The target is UPF0145 protein MAB_3451c from Mycobacteroides abscessus.

Target sequence: MIIVTSNDIPGYKIAAVFGEVFGLTVRSRHIGSNLAASFKSIAGGELKGITQLLHESRREALARLAAEAEARGANAVVAFRFETTEYANTGVEVCAYGTAVGIQPIQ

Starting antibody Fv, with heavy (HC) and light (LC) chains each numbered sequentially: VH: QITLKESGPTLVKPTQTLTLTCSFSGFSLATSPANVGWIRQPPGKALEWLALISRYDNKMHTTSLKTRLTISKDTSKNQVVLTMTNMDPVDTATYYCARSRLPDSGIYPVADIWGQGTTVTVSS VL: ELVLTQPPSVSAAPGQKVTISCSGSSSNTGKSPFSWYQQLPGTAPKLLIYDNNKRPSGIPDRFSGSKSGTSATLGITGLQTGDEADYYCGTYDFSTWLNVFGGGTELTVL

Predicted complex (target, then binder):
């Protein structure tokens, strides 16, 4: 599965469009309480524990996006984006979304 | 462990309709990116994809048999059904259920998991 | 129509190396990578090589693949009697959105 933020992929043409797809993860605002307690912040520096958690959440959302695209018959996603939203008092949503497409090599 | 199992008649008369069912376990069409479909192999001859179906009911059929083939699914039962009309002795073959997936970071599907096959003989 | 041509049979002794060729009938053959399938006697085919030269988990590295233009080659080193099987090449056909298979090659281990 090729996933890009651009509207096209050099060397390929879009031969089919399968519509919008998204992959969601929702994390409880309390799910990282032990993790946050273990990772005391370095003043003015990177919060490595939280950075790792965010990477994992985005990777999972992207994997779910890719799975939804393949399930439609797609082999690529174009115009891919992430969005994050605080979901009420329950947690933070990470959403990966884009347009699922079928691509072919340009002759 | 992922398994695919074919079921249906082993003997069919010419002009009859063949119905084959694929039952699978270890993955679900409801949650899996995989496509499921049918490949046949006449005795001593090459493999040929017949049809594929996705979770979202996108279907592919081999062009030469498109008017004779119907593929459908029951996601709740993890089943895929092939119907082939107007059977002829040349359609005698082993029929395989197969899973089609994109391999790691690939954009070209492959048949990564196969059933054991069921032999269908078309004879008077 | 995309046609993949393989030799009908090949043979070699245990421990030797053997190669199996696969040739495409048109320029469209070179646009998609090749796959290889092993069919042991009385069993279903199994995916052996994908994306020209990649092995699924559980396939030993004595199996290798390569592509040159519209042709592909399966290589088997350290040949074992358990490698006696039919071998099929395959490639993706964008005109049908389905894979096409070669006619198959019977490997005999002498």
């Amino acid at each position: 599965m090729i996933i890009v933020t651009s509207n096209d992929i050099p060397g390929y043409k879009i031969a089919a469009v399968f519509g919008e797809v998204f992959g969601l993860t929702v994390r409880s605002r309390h799910i990282g309480s032990n993790l946050a307690a273990s990772f005391k912040s370095i003043a003015g520096g990177e919060l490595k524990g939280i950075t790792q958690l965010l990477h994992e959440s985005r990777r999972e959302a992207l994997a779910r996006l890719a799975a939804e695209a393949e399930a439609r018959g797609a082999n690529a996603v174009v115009a891919f984006r992430f969005e994050t939203t605080e979901y009420a008092n329950t947690g933070v949503e990470v959403c990966a979304y884009g347009t699922a497409v079928g691509i072919q090599p340009i002759q | 462990q992922i398994t695919l199992k074919e079921s249906g008649p082993t003997l069919v008369k010419p002009t009859q309709t063949l119905t084959l069912t694929c039952s699978f376990s270890g993955f679900s069409l409801a949650t899996s990116p995989a496509n499921v479909g049918w490949i046949r192999q006449p005795p001593g001859k090459a493999l040929e994809w017949l049809a594929l179906i996705s979770r979202y009911d996108n279907k592919m059929h081999t062009t030469s048999l498109k008017t004779r083939l119907t593929i459908s699914k029951d996601t709740s039962k993890n089943q895929v059904v092939l119907t082939m009309t107007n059977m002829d002795p040349v359609d005698t073959a082993t029929y395989y259920c197969a899973r089609s997936r994109l391999p790691d970071s690939g954009i070209y599907p492959v048949a990564d998991i196969w059933g054991q096959g069921t032999t269908v003989t078309v004879s008077s | 129509e995309l046609v993949l041509t393989q030799p009908p049979s090949v043979s070699a002794a245990p421990g030797q190396k053997v190669t199996i060729s696969c040739s495409g009938s048109s320029s469209n053959t070179g646009k998609s990578p090749f796959s290889w399938y092993q069919q042991l006697p009385g069993t279903a085919p199994k995916l052996l090589i994908y994306d020209n030269n990649k092995r699924p988990s559980g396939i030993p590295d004595r199996f290798s693949g390569s592509k040159s233009g519209t042709s592909a080659t399966l290589g088997i080193t350290g040949l074992q009697t358990g490698d006696e099987a039919d071998y099929y090449c395959g490639t993706y056909d964008f005109s049908t959105w389905l894979n096409v298979f070669g006619g198959g090659t019977e490997l005999t281990v002498l």

All structures and binding effects here are predicted by computation, and none is measured.

How would you characterise the impact of LC serine 32 to glutamine and tryptophan 97 to leucine on the bound state?

The modelled complex is destabilised, so the starting design remains the current lead. In CDR-L3, Trp97 rests against target Ala15 and Gln104, whereas the smaller leucine meets target Phe18. LC Gln32 only grazes target Gln104, perhaps too lightly to compensate.

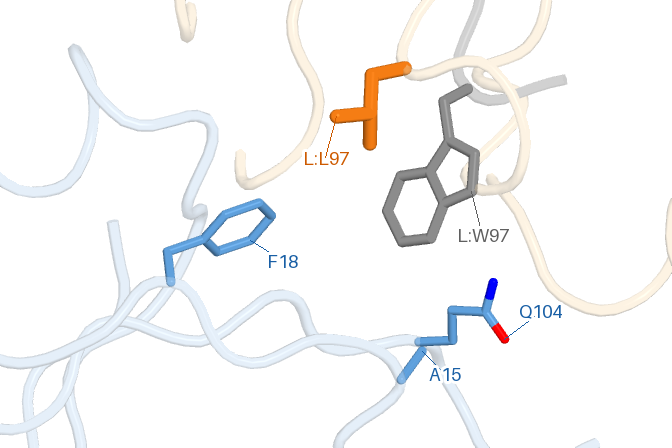
LC tryptophan 97 (gray) to leucine (orange), with target Ala15, Phe18 and Gln104 (blue). Throughout, dashed lines are the polar contacts of just the one model drawn; the text counts only contacts that most of the models share.

True or false: with HC proline 33 to histidine and LC lysine 31 to methionine, the antibody binds less well than the current lead?

True; predicted binding is far weaker. HC Pro33 sits against helical target residues Ala67 and Glu70, and LC Lys31 against target Pro105 and Gln107. Histidine may fit poorly there, but this design cannot be placed reliably.

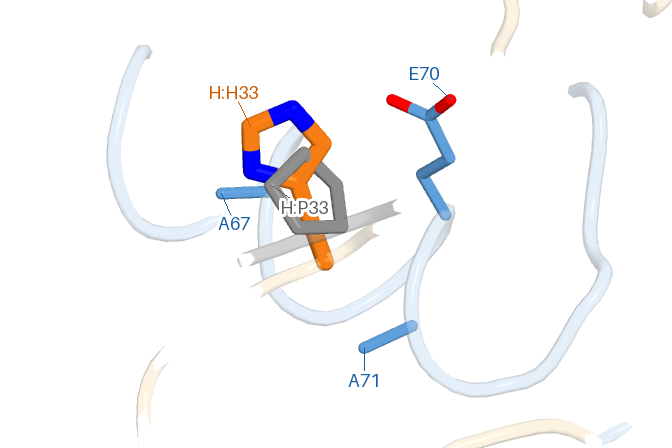
HC proline 33 to histidine, with target Ala67, Glu70 and Ala71.

Do HC tyrosine 56 to glutamine and leucine 102 to valine compromise recognition of the target?

Yes, predicted recognition suffers greatly, and no dependable pose emerges. HC Tyr56 hydrogen-bonds to target Glu68 and covers Ala71 and Arg72, while HC Leu102 contacts target Met1, Glu70 and Asn75. Both replacements are smaller and probably sacrifice packing.

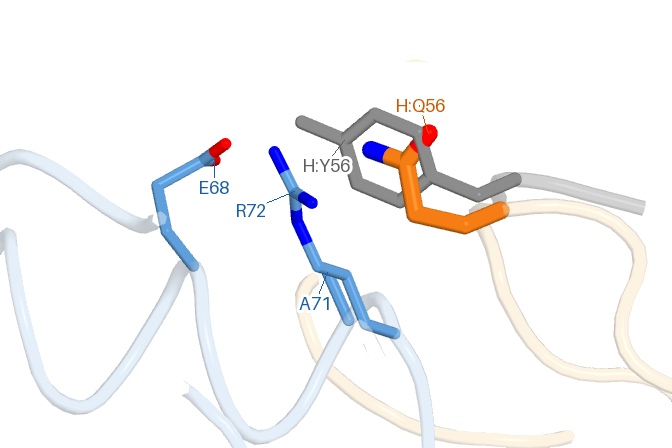
HC tyrosine 56 to glutamine, with target Glu68, Ala71 and Arg72.

HC proline 33 to tyrosine and asparagine 35 to glutamate: keep or toss?

Toss; computed binding worsens sharply, leaving the new contacts uncertain. Both original CDR-H1 residues lie by target Glu70. Tyrosine could crowd the helix, and glutamate could repel that acidic residue.

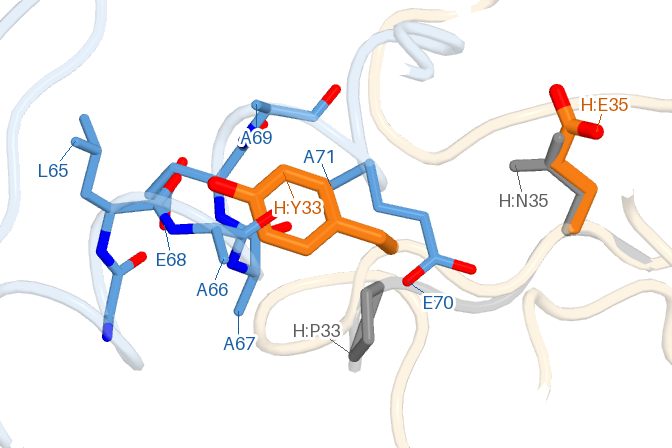
HC proline 33 to tyrosine and asparagine 35 to glutamate, overlaid on the earlier pose beside target Arg64 through Ala71.

Do HC serine 54 to valine, asparagine 58 to serine, arginine 101 to leucine and glycine 106 to serine bring about stronger binding?

No, predicted binding weakens. The hydrogen bonds from HC Ser54 and Asn58 to the backbone of target Ala71 and Arg72 disappear, as does the salt bridge from HC Arg101 to target Glu70. HC Ser106 preserves the backbone bond to target Met1. New contacts, including valine against target Arg72 and Gly73, apparently cannot repay the polar losses.

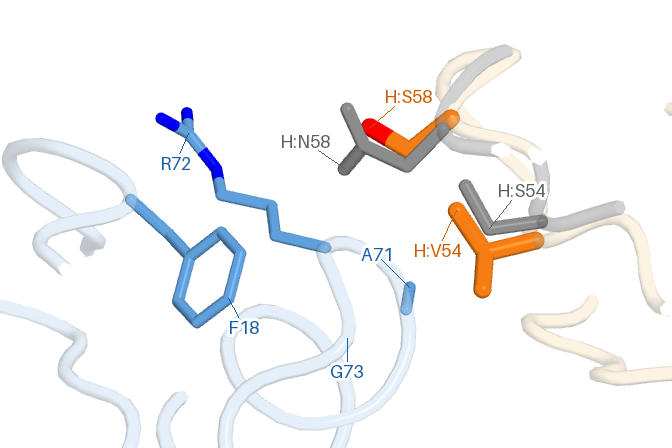
HC serine 54 to valine and asparagine 58 to serine, with target Phe18, Ala71, Arg72 and Gly73.

Would a design with HC serine 32 to phenylalanine, arginine 55 to glutamine and arginine 101 to asparagine, plus LC tryptophan 97 to tyrosine, bind better or worse?

Far worse, by prediction, and without a trustworthy pose. HC Arg55 and Arg101 form salt bridges with target Glu68 and Glu70, which neutral amides cannot reproduce. That may contribute, though no edit is isolated.

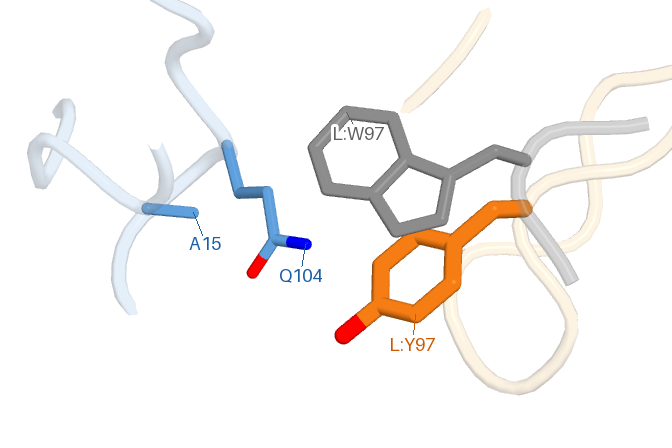
LC tryptophan 97 to tyrosine, overlaid on the earlier pose beside target Ala15 and Gln104.

How do HC asparagine 35 to arginine, asparagine 58 to aspartate and proline 103 to isoleucine, plus LC serine 32 to glutamine, affect the bound state?

The modelled complex is stabilised, and all four edits enter the current lead. HC Asp58 makes a salt bridge with target Arg72 in place of a hydrogen bond to its backbone, and the longer HC Arg35 reaches target Gly73. These gains plausibly outweigh losing the bridge between HC Arg55 and target Glu68. HC Ile103 and LC Gln32 make no lasting contact.

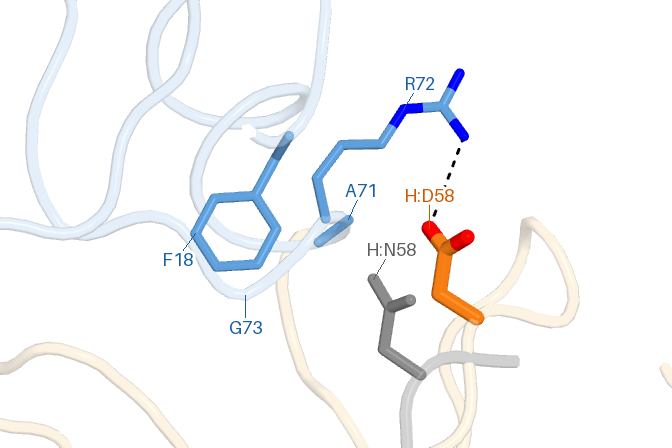
HC asparagine 58 to aspartate, with target Phe18, Ala71, Arg72 and Gly73.

True or false: HC arginine 35 to asparagine, aspartate 58 to asparagine and tyrosine 108 to glutamate, plus LC tryptophan 97 to phenylalanine, weaken binding?

True; predicted binding drops steeply. The restored asparagines hydrogen-bond to the target backbone, but the salt bridge to target Arg72 goes. LC Phe97 misses target Ala15 and Ala16, HC Glu108 finds no partner, and HC Pro33 leaves the helix, so the cost may be shared.

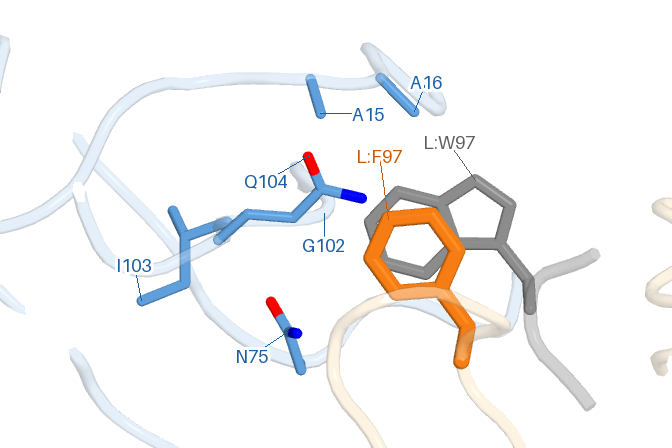
LC tryptophan 97 to phenylalanine, with target Ala15, Ala16, Gly102 and Gln104.

Does HC valine 36 to phenylalanine compromise recognition?

Yes, predicted recognition declines. Neither side chain steadily touches the target, yet the bridge from HC Asp58 to target Arg72 disappears as other contacts shuffle. The bulky ring may shift the loops from within the antibody.

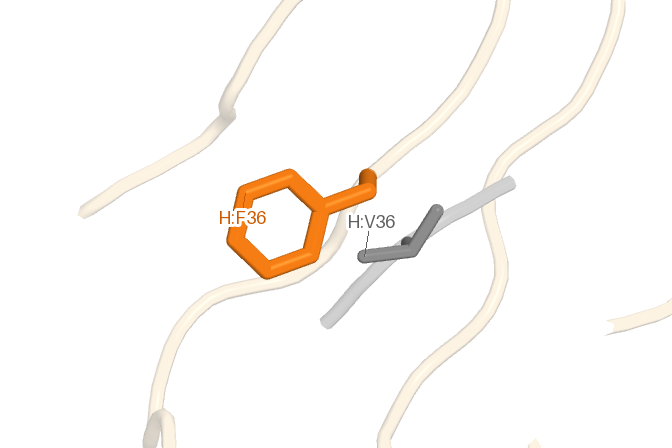
HC valine 36 to phenylalanine, with no target residue nearby.

LC tryptophan 97 to leucine: keep or toss, binding-wise?

Keep; computed binding improves, making this the current lead. Leucine trades target Ala15, Ala16 and Gly102 for Phe18, a suitable hydrophobic partner. LC Gln32 now settles against target Gln104, and HC Tyr108 hydrogen-bonds to the backbone of target Ile103, although bonds to target Met1 and Ala71 are lost. Leucine and glutamine together fare worse in the starting design, so their value seems to depend on the HC edits adopted since.

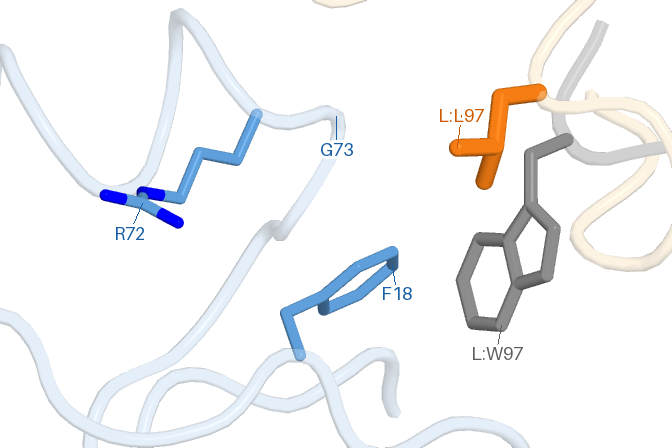
LC tryptophan 97 to leucine, with the old binder overlaid on the new pose beside target Phe18, Arg72 and Gly73.

Does HC alanine 30 to serine bring about stronger binding?

No; predicted binding roughly matches the current lead, which stays. Neither residue engages the target, and losing a backbone bond between HC Pro33 and target Ala71 appears to cost little.

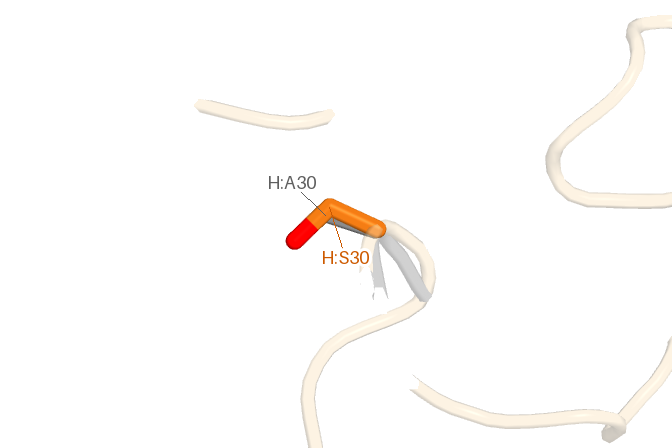
HC alanine 30 to serine, with no target residue nearby.

Would a design with HC serine 54 to lysine and tyrosine 56 to asparagine, plus LC tyrosine 92 to phenylalanine and phenylalanine 94 to asparagine, bind better or worse?

Much worse, in the model, with no reliable placement. Phenylalanine lacks the hydroxyl that LC Tyr92 likely offers the backbone of target Gly73. The edits also remove the LC Phe94 ring from target Ala16, Asn75, Gly102 and Gln104, and the HC Tyr56 ring from the helix. Lysine may additionally crowd target Ala71.

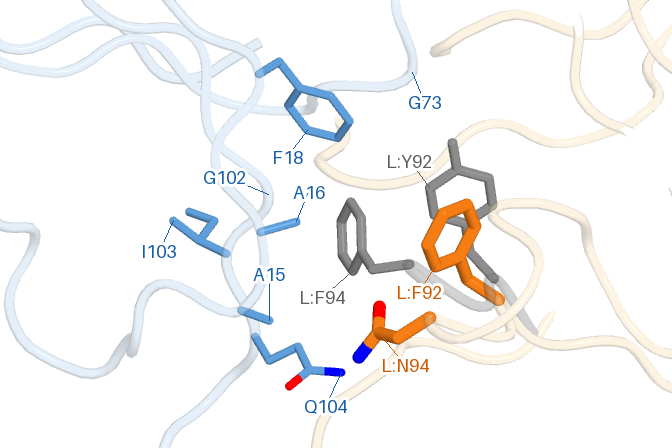
LC phenylalanine 94 to asparagine and tyrosine 92 to phenylalanine, overlaid on the earlier pose beside target Ala16, Gly73, Gly102 and Gln104.

What impact do HC aspartate 104 to glycine and LC phenylalanine 34 to valine have on the bound state?

The modelled complex is stabilised, and both edits join the current lead. Neither position steadily contacts the target before or after, but LC Asn28 and Thr29 gain hydrogen bonds to target Lys13 and Gln104. Smaller side chains may let CDR-L1 settle closer.

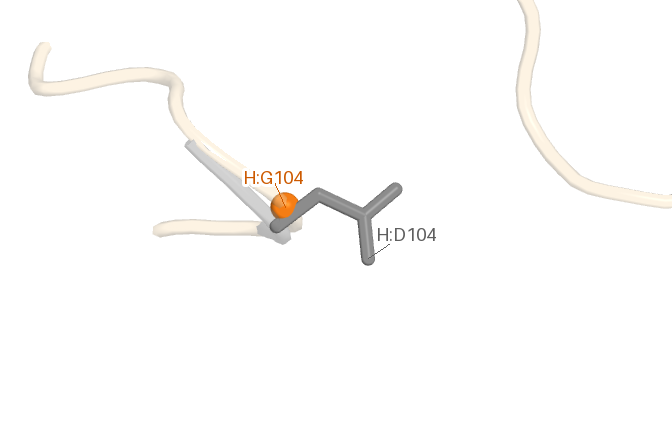
HC aspartate 104 to glycine, with no target residue nearby.

True or false: with HC proline 33 to phenylalanine and isoleucine 107 to tyrosine, the antibody binds less well?

True; predicted binding is far poorer. HC Ile107 nestles among target Met1, Ile2, Tyr12 and Ile103, of which tyrosine retains only Ile2, suggesting a poor fit. HC Phe33 keeps proline's partners, but the bridge from HC Asp58 to target Arg72 is lost.

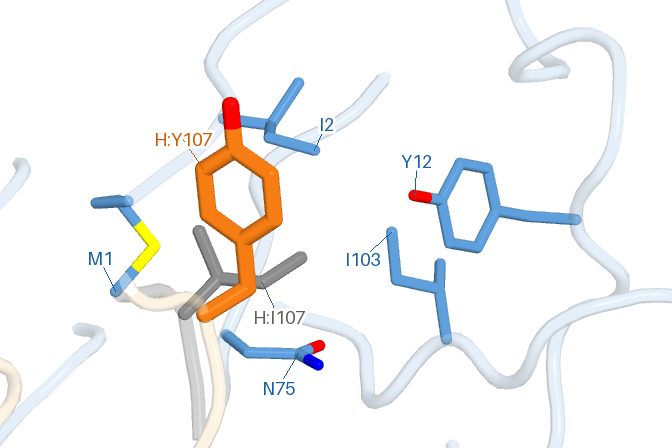
HC isoleucine 107 to tyrosine, with target Met1, Ile2, Tyr12, Asn75 and Ile103.

The best design overall carries HC Arg35, Asp58, Ile103 and Gly104 with LC Gln32, Val34 and Leu97, and is predicted to bind far better than the start.

Final sequence: VH: QITLKESGPTLVKPTQTLTLTCSFSGFSLATSPARVGWIRQPPGKALEWLALISRYDDKMHTTSLKTRLTISKDTSKNQVVLTMTNMDPVDTATYYCARSRLIGSGIYPVADIWGQGTTVTVSS VL: ELVLTQPPSVSAAPGQKVTISCSGSSSNTGKQPVSWYQQLPGTAPKLLIYDNNKRPSGIPDRFSGSKSGTSATLGITGLQTGDEADYYCGTYDFSTLLNVFGGGTELTVL

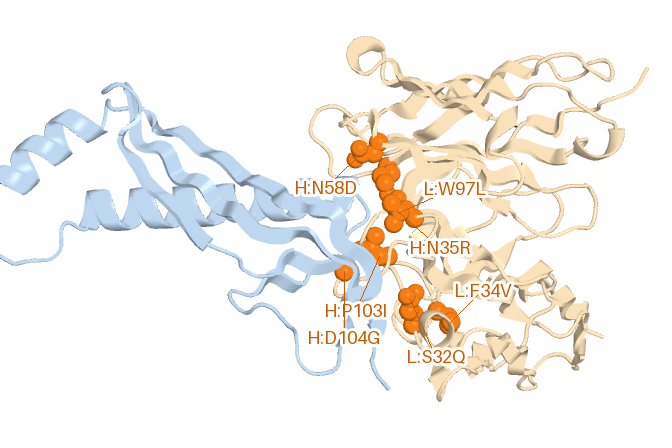
The final complex, with the target pale blue, the binder pale orange and changed side chains as orange spheres.

Along the target's helix, the predictions favor complementary charges, with HC Arg101 at target Glu70 and HC Asp58 at target Arg72, supported by compact HC Pro33 and aromatic HC Tyr56. Around target Met1, they favor aliphatic HC Leu102 and Ile107. On the strands, they favor hydrophobic LC Phe94 and Leu97 at target Phe18, and polar CDR-L1 partners for target Lys13 and Gln104, while LC Tyr92 and HC Tyr108 hydrogen-bond to the target backbone.

They disfavor large rings at HC 33, 36 and 107, neutralising those salt bridges, and replacing HC Tyr56 or LC Phe94 with amides. Most of these preferences come from combined edits, so individual contributions remain inferences.